User: An isoleucine on a target loop lies among several side chains of my nanobody. The target is a factor H binding protein-like C-terminal domain-containing protein from Neisseria weixii.

Target: MSGSFQYKGVALSSNGQGVFNYHVDFAQKTGSGEITGLKEHGHITLHKAVITDKLDSTLFQGITSKPMAGIEGKATGSNLDCNPVYRLGFFGPKAEEIAGHIEVRNQDPIHKHTYTTHPIGFSGLRQ

Starting nanobody: QVQLVESGGGLVQAGDSLRLSCAASGRTPYHFISGWFRQAPGKERERVASIIWRHGSTDYADSVKGRFTISRDNAKRTLYLQMNTLKPEDTAVYYCAAIDAFLKMYWGQGTQVTVSS

This is the structural model for those sequences.
Amino acid sequence: MSGSFQYKGVALSSNGQGVFNYHVDFAQKTGSGEITGLKEHGHITLHKAVITDKLDSTLFQGITSKPMAGIEGKATGSNLDCNPVYRLGFFGPKAEEIAGHIEVRNQDPIHKHTYTTHPIGFSGLRQ
Amino acid sequence: QVQLVESGGGLVQAGDSLRLSCAASGRTPYHFISGWFRQAPGKERERVASIIWRHGSTDYADSVKGRFTISRDNAKRTLYLQMNTLKPEDTAVYYCAAIDAFLKMYWGQGTQVTVSS
């Protein structure tokens, strides 16, 4: 598959819903995007990263049985300590859908070996 | 928020068919990927089949290919497993599962399927 495509959809946190936008360039094998509208995180940047055929399928807890095509990259935004990783997979025979998450971990400033964790889930449909 | 309830299990003879159903209840998020797992006594839970809700694309464990069919009804938000040509080794508790937008997996309580020879 060649060409560039936009994917649009929603992102969810424990505190609300935001907007997911992602761009994939299949010729250059890269993707990048953003999540907006989650008050606690401001504008989240999903930094440019490379398409891989070896996305860790444990993200889907065994419901899929194969390594899959996807993207793993860095995310930045408010209250995103340690520059967490986002991961997404391609779904459908023509990559019509993408879905993934950011695992957000914030170190407790008083209890330094304790982390609060909360996922941000997202999905989008090819435009 | 999501509650999954299986039905349709029971005791059957080898060679028989059963159809399992899994209803999602309450005001639920869109099901992204759904599937059936099973667990026999003393064994680990294993994936039987999965379906991508929007596209209907399916995947099966090798042990059930050609005998079992997963399907869904988008309007009723119900997942099905048609099990044909049942064998004693298919005896297990069958669980439906769904993944939400957080990639959190939700499980049903399970339904017993027992296949006697």
């Amino acid at each position: 598959m060649s060409g560039s495509f936009q994917y649009k959809g929603v992102a969810l946190s424990s505190n609300g819903q935001g907007v997911f936008n992602y761009h994939v360039d299949f010729a250059q094998k890269t993707g990048s995007g953003e999540i907006t509208g989650l008050k606690e995180h401001g504008h989240i940047t999903l930094h440019k990263a490379v398409i891989t055929d070896k996305l860790d399928s444990t993200l889907f807890q065994g419901i899929t049985s194969k390594p899959m095509a996807g993207i793993e990259g860095k995310a930045t935004g408010s209250n995103l300590d340690c520059n967490p990783v986002y991961r997404l997979g391609f779904f459908g025979p023509k990559a019509e859908e993408i879905a993934g998450h950011i695992e957000v971990r914030n170190q407790d400033p008083i209890h330094k070996h304790t982390y609060t964790t909360h996922p941000i889930g997202f999905s989008g449909l090819r435009q | 928020q999501v509650q999954l309830v299986e039905s349709g299990g029971g005791l059957v003879q080898a060679g028989d068919s059963l159809r399992l159903s899994c209803a999602a209840s309450g005001r639920t998020p869109y099901h992204f990927i759904s599937g059936w797992f099973r667990q026999a006594p003393g064994k680990e839970r294993e994936r039987v089949a999965s379906i991508i809700w929007r596209h209907g694309s399916t995947d099966y464990a090798d042990s059930v290919k050609g005998r079992f069919t997963i399907s869904r009804d988008n309007a009723k938000r119900t997942l099905y497993l048609q099990m044909n040509t049942l064998k004693p080794e298919d005896t297990a508790v069958y669980y439906c599962a769904a993944i939400d937008a957080f990639l959190k997996m939700y499980w049903g309580q399970g339904t017993q399927v027992t296949v006697s020879s």

How do they meet?

Model: Numbering each chain sequentially, that is target I63, touched by binder I33, F37, R47, S50, I99 and M105. The binder also covers target F60, F91 and L12. All structures and binding outcomes here are computed predictions, not measurements.

User: What does M105K do to the binder?

Model: Predicted binding is weaker, so the start remains the working design. In CDR3, M105 lies against target Q61 and I63, while the lysine version cannot be placed reliably. A charge probably suits that isoleucine poorly.

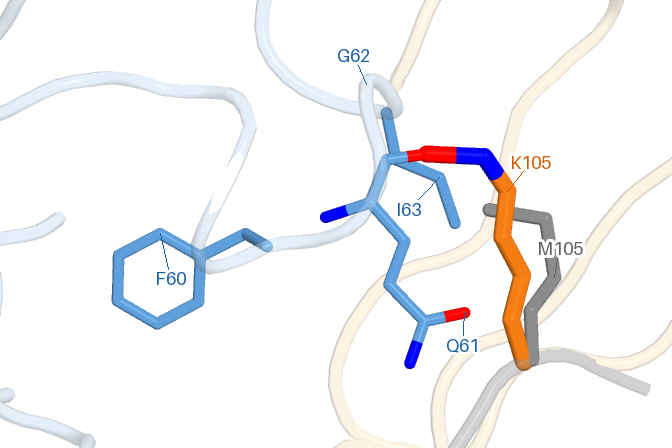
M105K near target Q61 and I63, with the old side chain gray, the new one orange and target residues blue. In every panel, a dashed line is a polar contact in that particular model; the text follows the consensus of the predictions, so the two can differ.

User: And A101L, in the same loop?

Model: It strengthens predicted binding and is kept. Alanine only grazes target L12, G121 and F122, whereas leucine packs against L12, plausibly burying more hydrophobic surface.

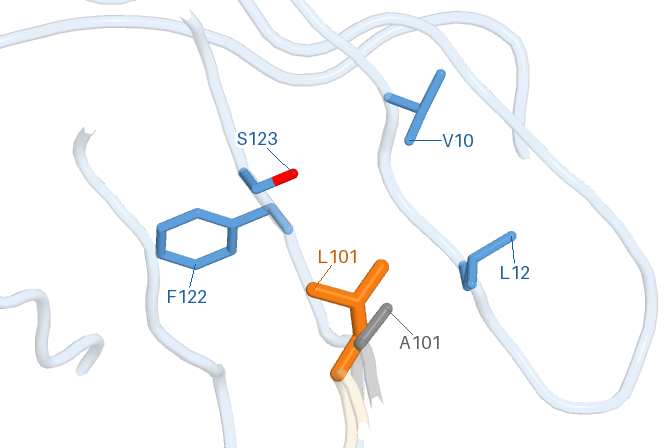
A101L beside target V10, L12 and F122.

User: What about I33F in CDR1?

Model: Predicted binding is far weaker, and I33 stays. It nestles against target I63 and F91. Phenylalanine yields no dependable pose, perhaps because its ring crowds that space.

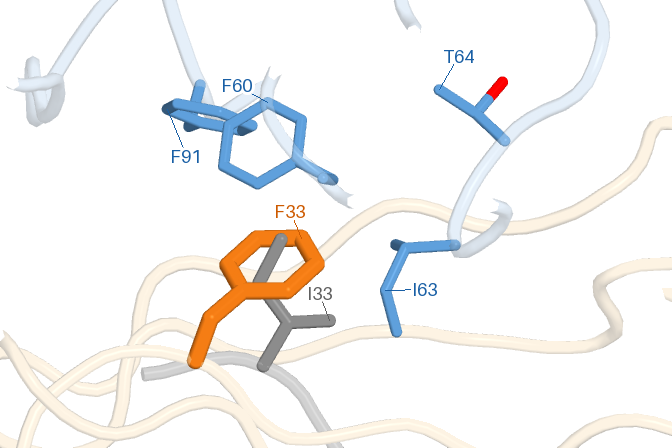
I33F with target F60, I63 and F91.

User: How does L101V/L103F fare?

Model: The pair weakens predicted binding and is dropped. Binder L101 contacts target L12, while L103 touches target L59, F60 and H101, its backbone hydrogen-bonding to Q61. The new arrangement is uncertain, and neither substitution can be blamed individually.

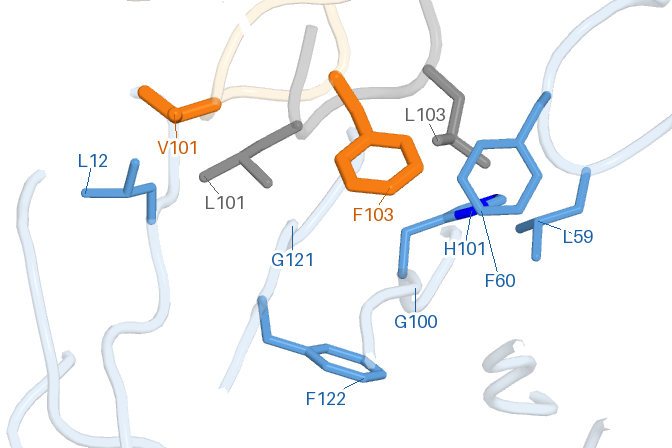
L101V/L103F among target L12, L59, F60 and H101.

User: What happens with F32L/F102S?

Model: Much weaker binding is predicted, so both are set aside. In CDR1, F32 meets target F60, F91, E97 and A99; in CDR3, F102 covers target L12, S13 and P119. No trustworthy pose emerges without the two rings, and either loss could be responsible.

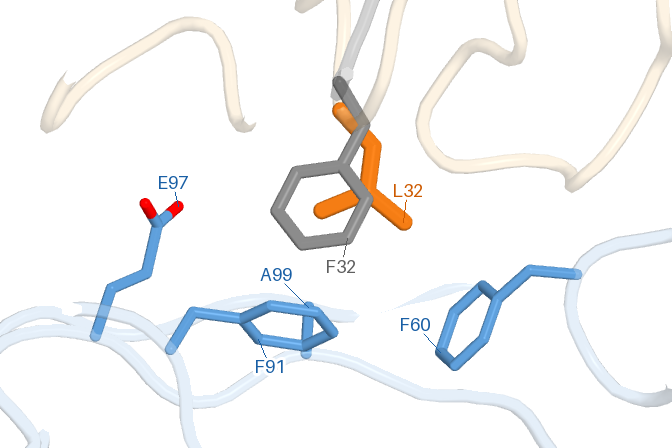
F32L near target F60, F91, E97 and A99.

User: And G35I/S50L?

Model: Predicted binding weakens, leaving the working design as it is. CDR1's G35 skims target I63, and CDR2's S50 hydrogen-bonds to that residue's backbone. The variant's pose is unresolved, but leucine's side chain cannot make that bond, and both replacements may crowd the loop.

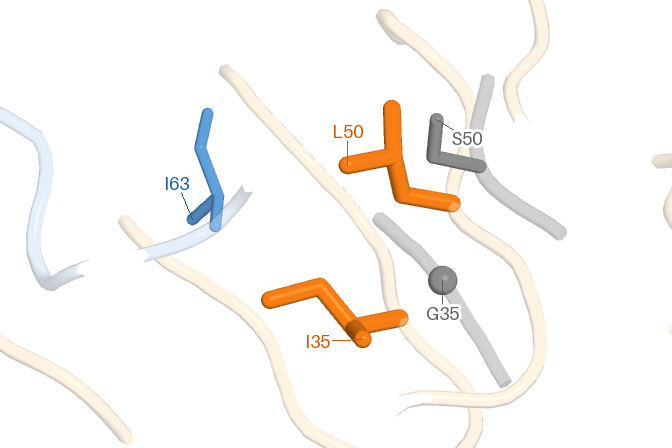
G35I/S50L around target I63.

User: What comes of I52M/I99L?

Model: Predicted binding is stronger, and both are adopted. In CDR2, M52 keeps the contact with target F91 and reaches E97. In CDR3, L99 retains target F60 and I63 but leaves Q61. Binder L101 gains target G121 and F122, and binder D59 hydrogen-bonds to target T64, although R54 loses a salt bridge to target E97. The pair may improve the overall fit.

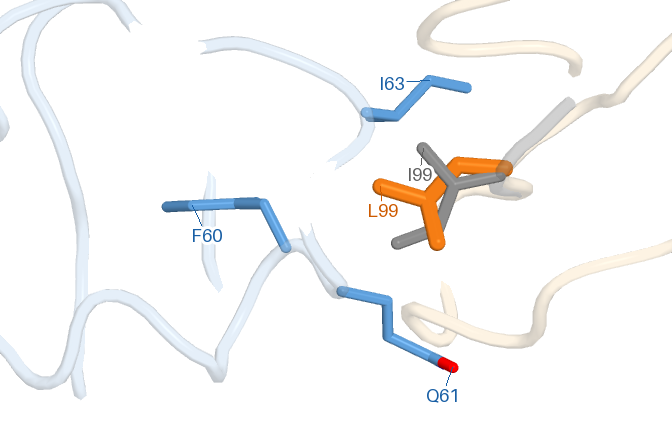
I99L against target F60, Q61 and I63.

User: How about H55S/L101A?

Model: Predicted binding is essentially unchanged, so neither is taken up. In CDR2, H55 rests on target E96, whereas serine hydrogen-bonds to E97. Alanine at 101 keeps target L12 but gives up G121 and F122. A polar gain may offset lost packing.

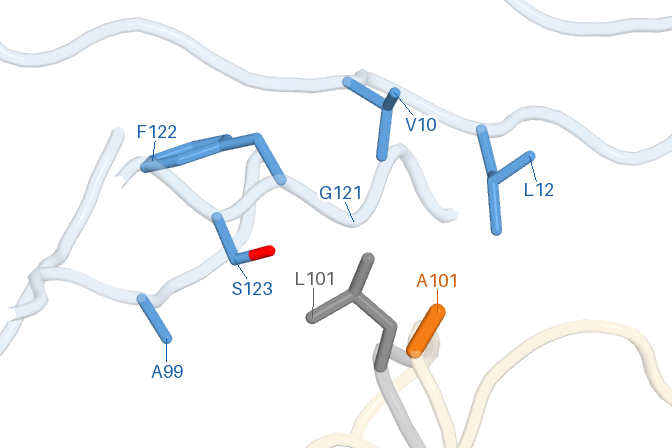
L101A with target L12, G121 and F122.

User: And L99Y/L101I?

Model: This design is predicted to bind far more weakly, and the leucines stay. L99 sits on target F60 and I63, and L101 on target L12, G121 and F122. With no credible new pose, tyrosine's bulk and isoleucine's branching near the backbone both remain suspects.

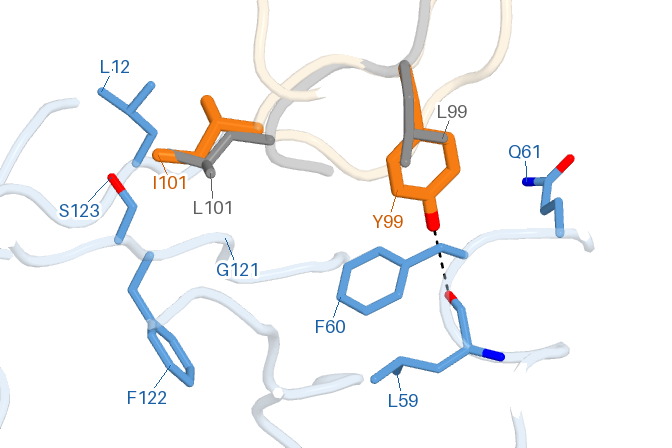
L99Y/L101I near target L12, F60 and F122.

User: What does R54L do in CDR2?

Model: It weakens predicted binding, so arginine remains. Leucine keeps target L125 and adds E97, which binder H55 also engages. However, binder R47 loses target T64, and L101 loses target F122. Those distant losses may matter, but the local contacts do not explain the result.

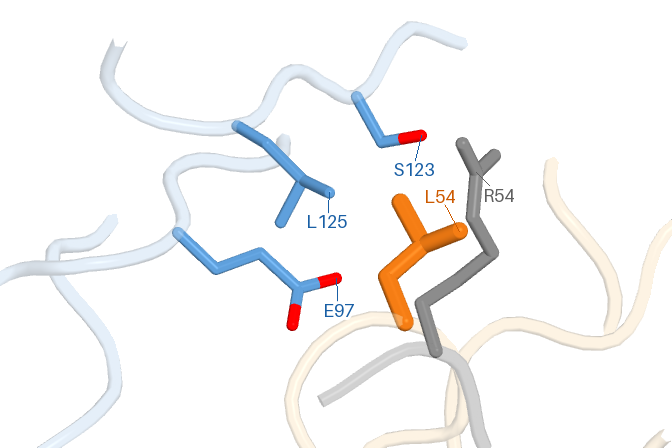
R54L beside target E97 and L125.

User: And L103G?

Model: Predicted binding is weaker, and L103 is retained. Glycine preserves the backbone hydrogen bond to target Q61 but loses the packing on L59, F60 and H101. Binder D59 also loses its bond to target T64. The leucine side chain appears to contribute beyond the backbone bond.

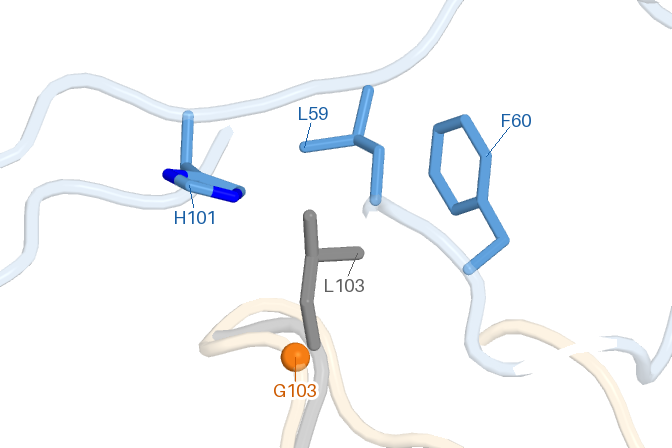
L103G with target L59, F60 and H101.

User: What about F32L alone?

Model: Stronger binding is predicted, and it joins the working design. Leucine keeps target F60 and A99 but releases F91, which binder I33 picks up, while binder Y30 gains target Q17. The smaller residue may let CDR1 settle. This points to F102S as the earlier pair's problem, though the background has since changed.

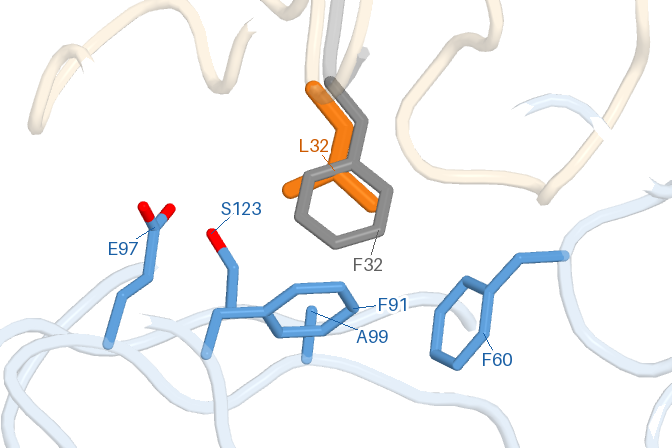
F32L among target F60, F91 and A99.

User: How does Y30I/M52D turn out?

Model: Predicted binding becomes far weaker, and the pair is discarded. Y30 touches target V10 and L12 and hydrogen-bonds to Q17; isoleucine makes no lasting contact. Aspartate at 52 abandons target F91 and E97, only brushing G92, and may be repelled by that glutamate. Binder L32 loses target F60 too, and new hydrogen bonds to target S65 and K66 apparently cannot compensate.

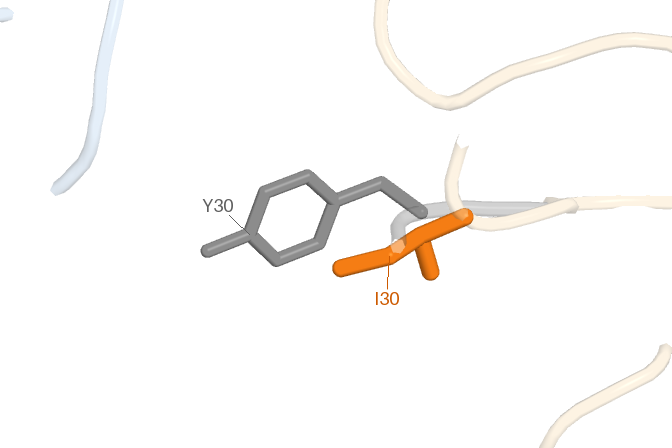
Y30I with the old binder laid onto the new pose and no target residue close enough to draw.

User: And Y30F/L103F?

Model: The prediction is weaker binding, so neither is kept. Phenylalanine at 30 lacks the hydroxyl and loses steady contact with the target. F103 keeps leucine's contacts and adds target G100, but binder L32 and L99 lose target F60 and Q61 respectively. Position 30 looks the likelier cause, though it is not isolated.

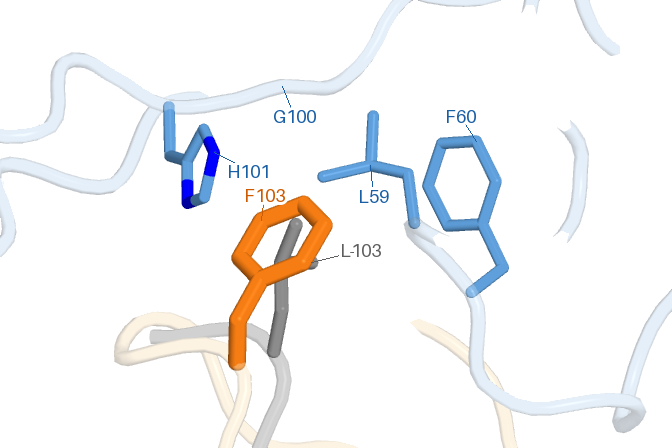
L103F against target L59, F60, G100 and H101.

User: What about Y30R/L103K?

Model: Far weaker predicted binding keeps both out. R30 hydrogen-bonds to target Q17 but loses V10 and L12. K103 forms a salt bridge with target E103 and touches H101 and P119, yet leaves L59 and F60. The polar contacts seem a poor exchange for hydrophobic packing.

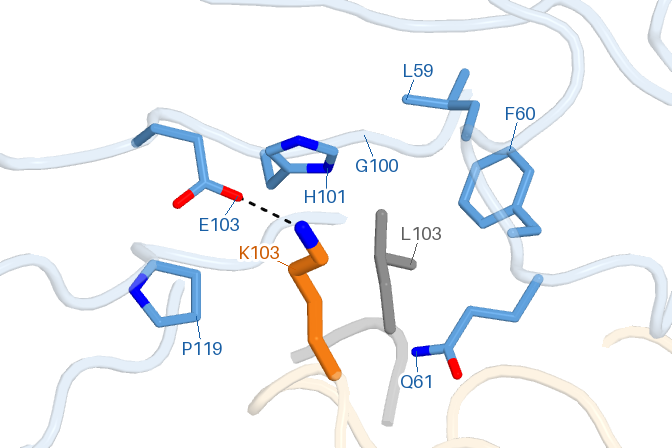
L103K near target L59, F60, H101 and E103.

User: And H31L/H55S?

Model: Predicted binding strengthens, and both are carried forward. Neither residue at CDR1 position 31 holds a steady target contact. S55 trades target E96 for packing and a hydrogen bond with E97, while binder Y30 loses target Q17. Serine is the visible candidate for the gain, but an indirect effect of L31 is possible.

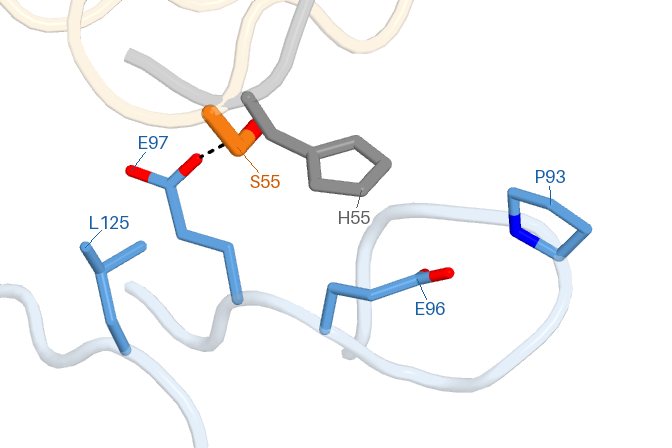
H55S beside target E96 and E97.

User: Which design is best overall?

Model: This last one, carrying H31L/F32L/I52M/H55S/I99L/A101L. Its interface is confidently modelled, and its predicted binding is far stronger than the start's.

Final nanobody: QVQLVESGGGLVQAGDSLRLSCAASGRTPYLLISGWFRQAPGKERERVASIMWRSGSTDYADSVKGRFTISRDNAKRTLYLQMNTLKPEDTAVYYCAALDLFLKMYWGQGTQVTVSS

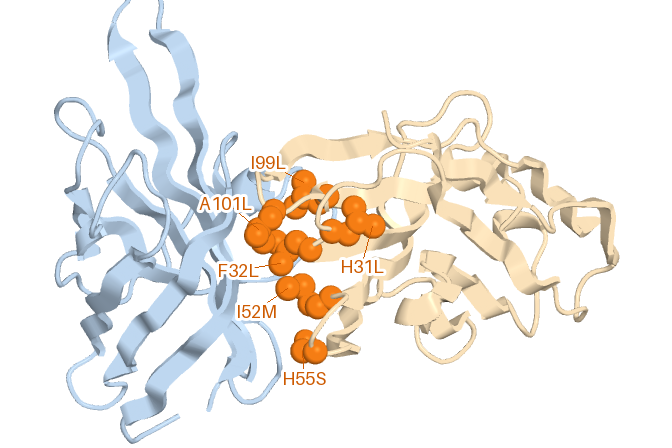
The final complex, with the target pale blue, the binder pale orange and side chains that differ from the start as orange spheres.

User: So what does this target want from a binder?

Model: The predictions favor nonpolar side chains of moderate size over target F60, I63 and F91: binder I33, M52, L99, L103 and M105, with L32 alongside. Around target L12, they favor L101 and the rings of Y30 and F102. Polar partners suit the edges, with binder S50 and D59 bonding to the target's I63–S65 stretch, S55 to target E97, and arginine preferred to leucine at 54.

They disfavor a ring at 33, lysine at 105 and glycine at 103. From paired substitutions, they more tentatively warn against bulk at 35, 50 and 99, charge at 52 and 103, and replacing Y30 or F102.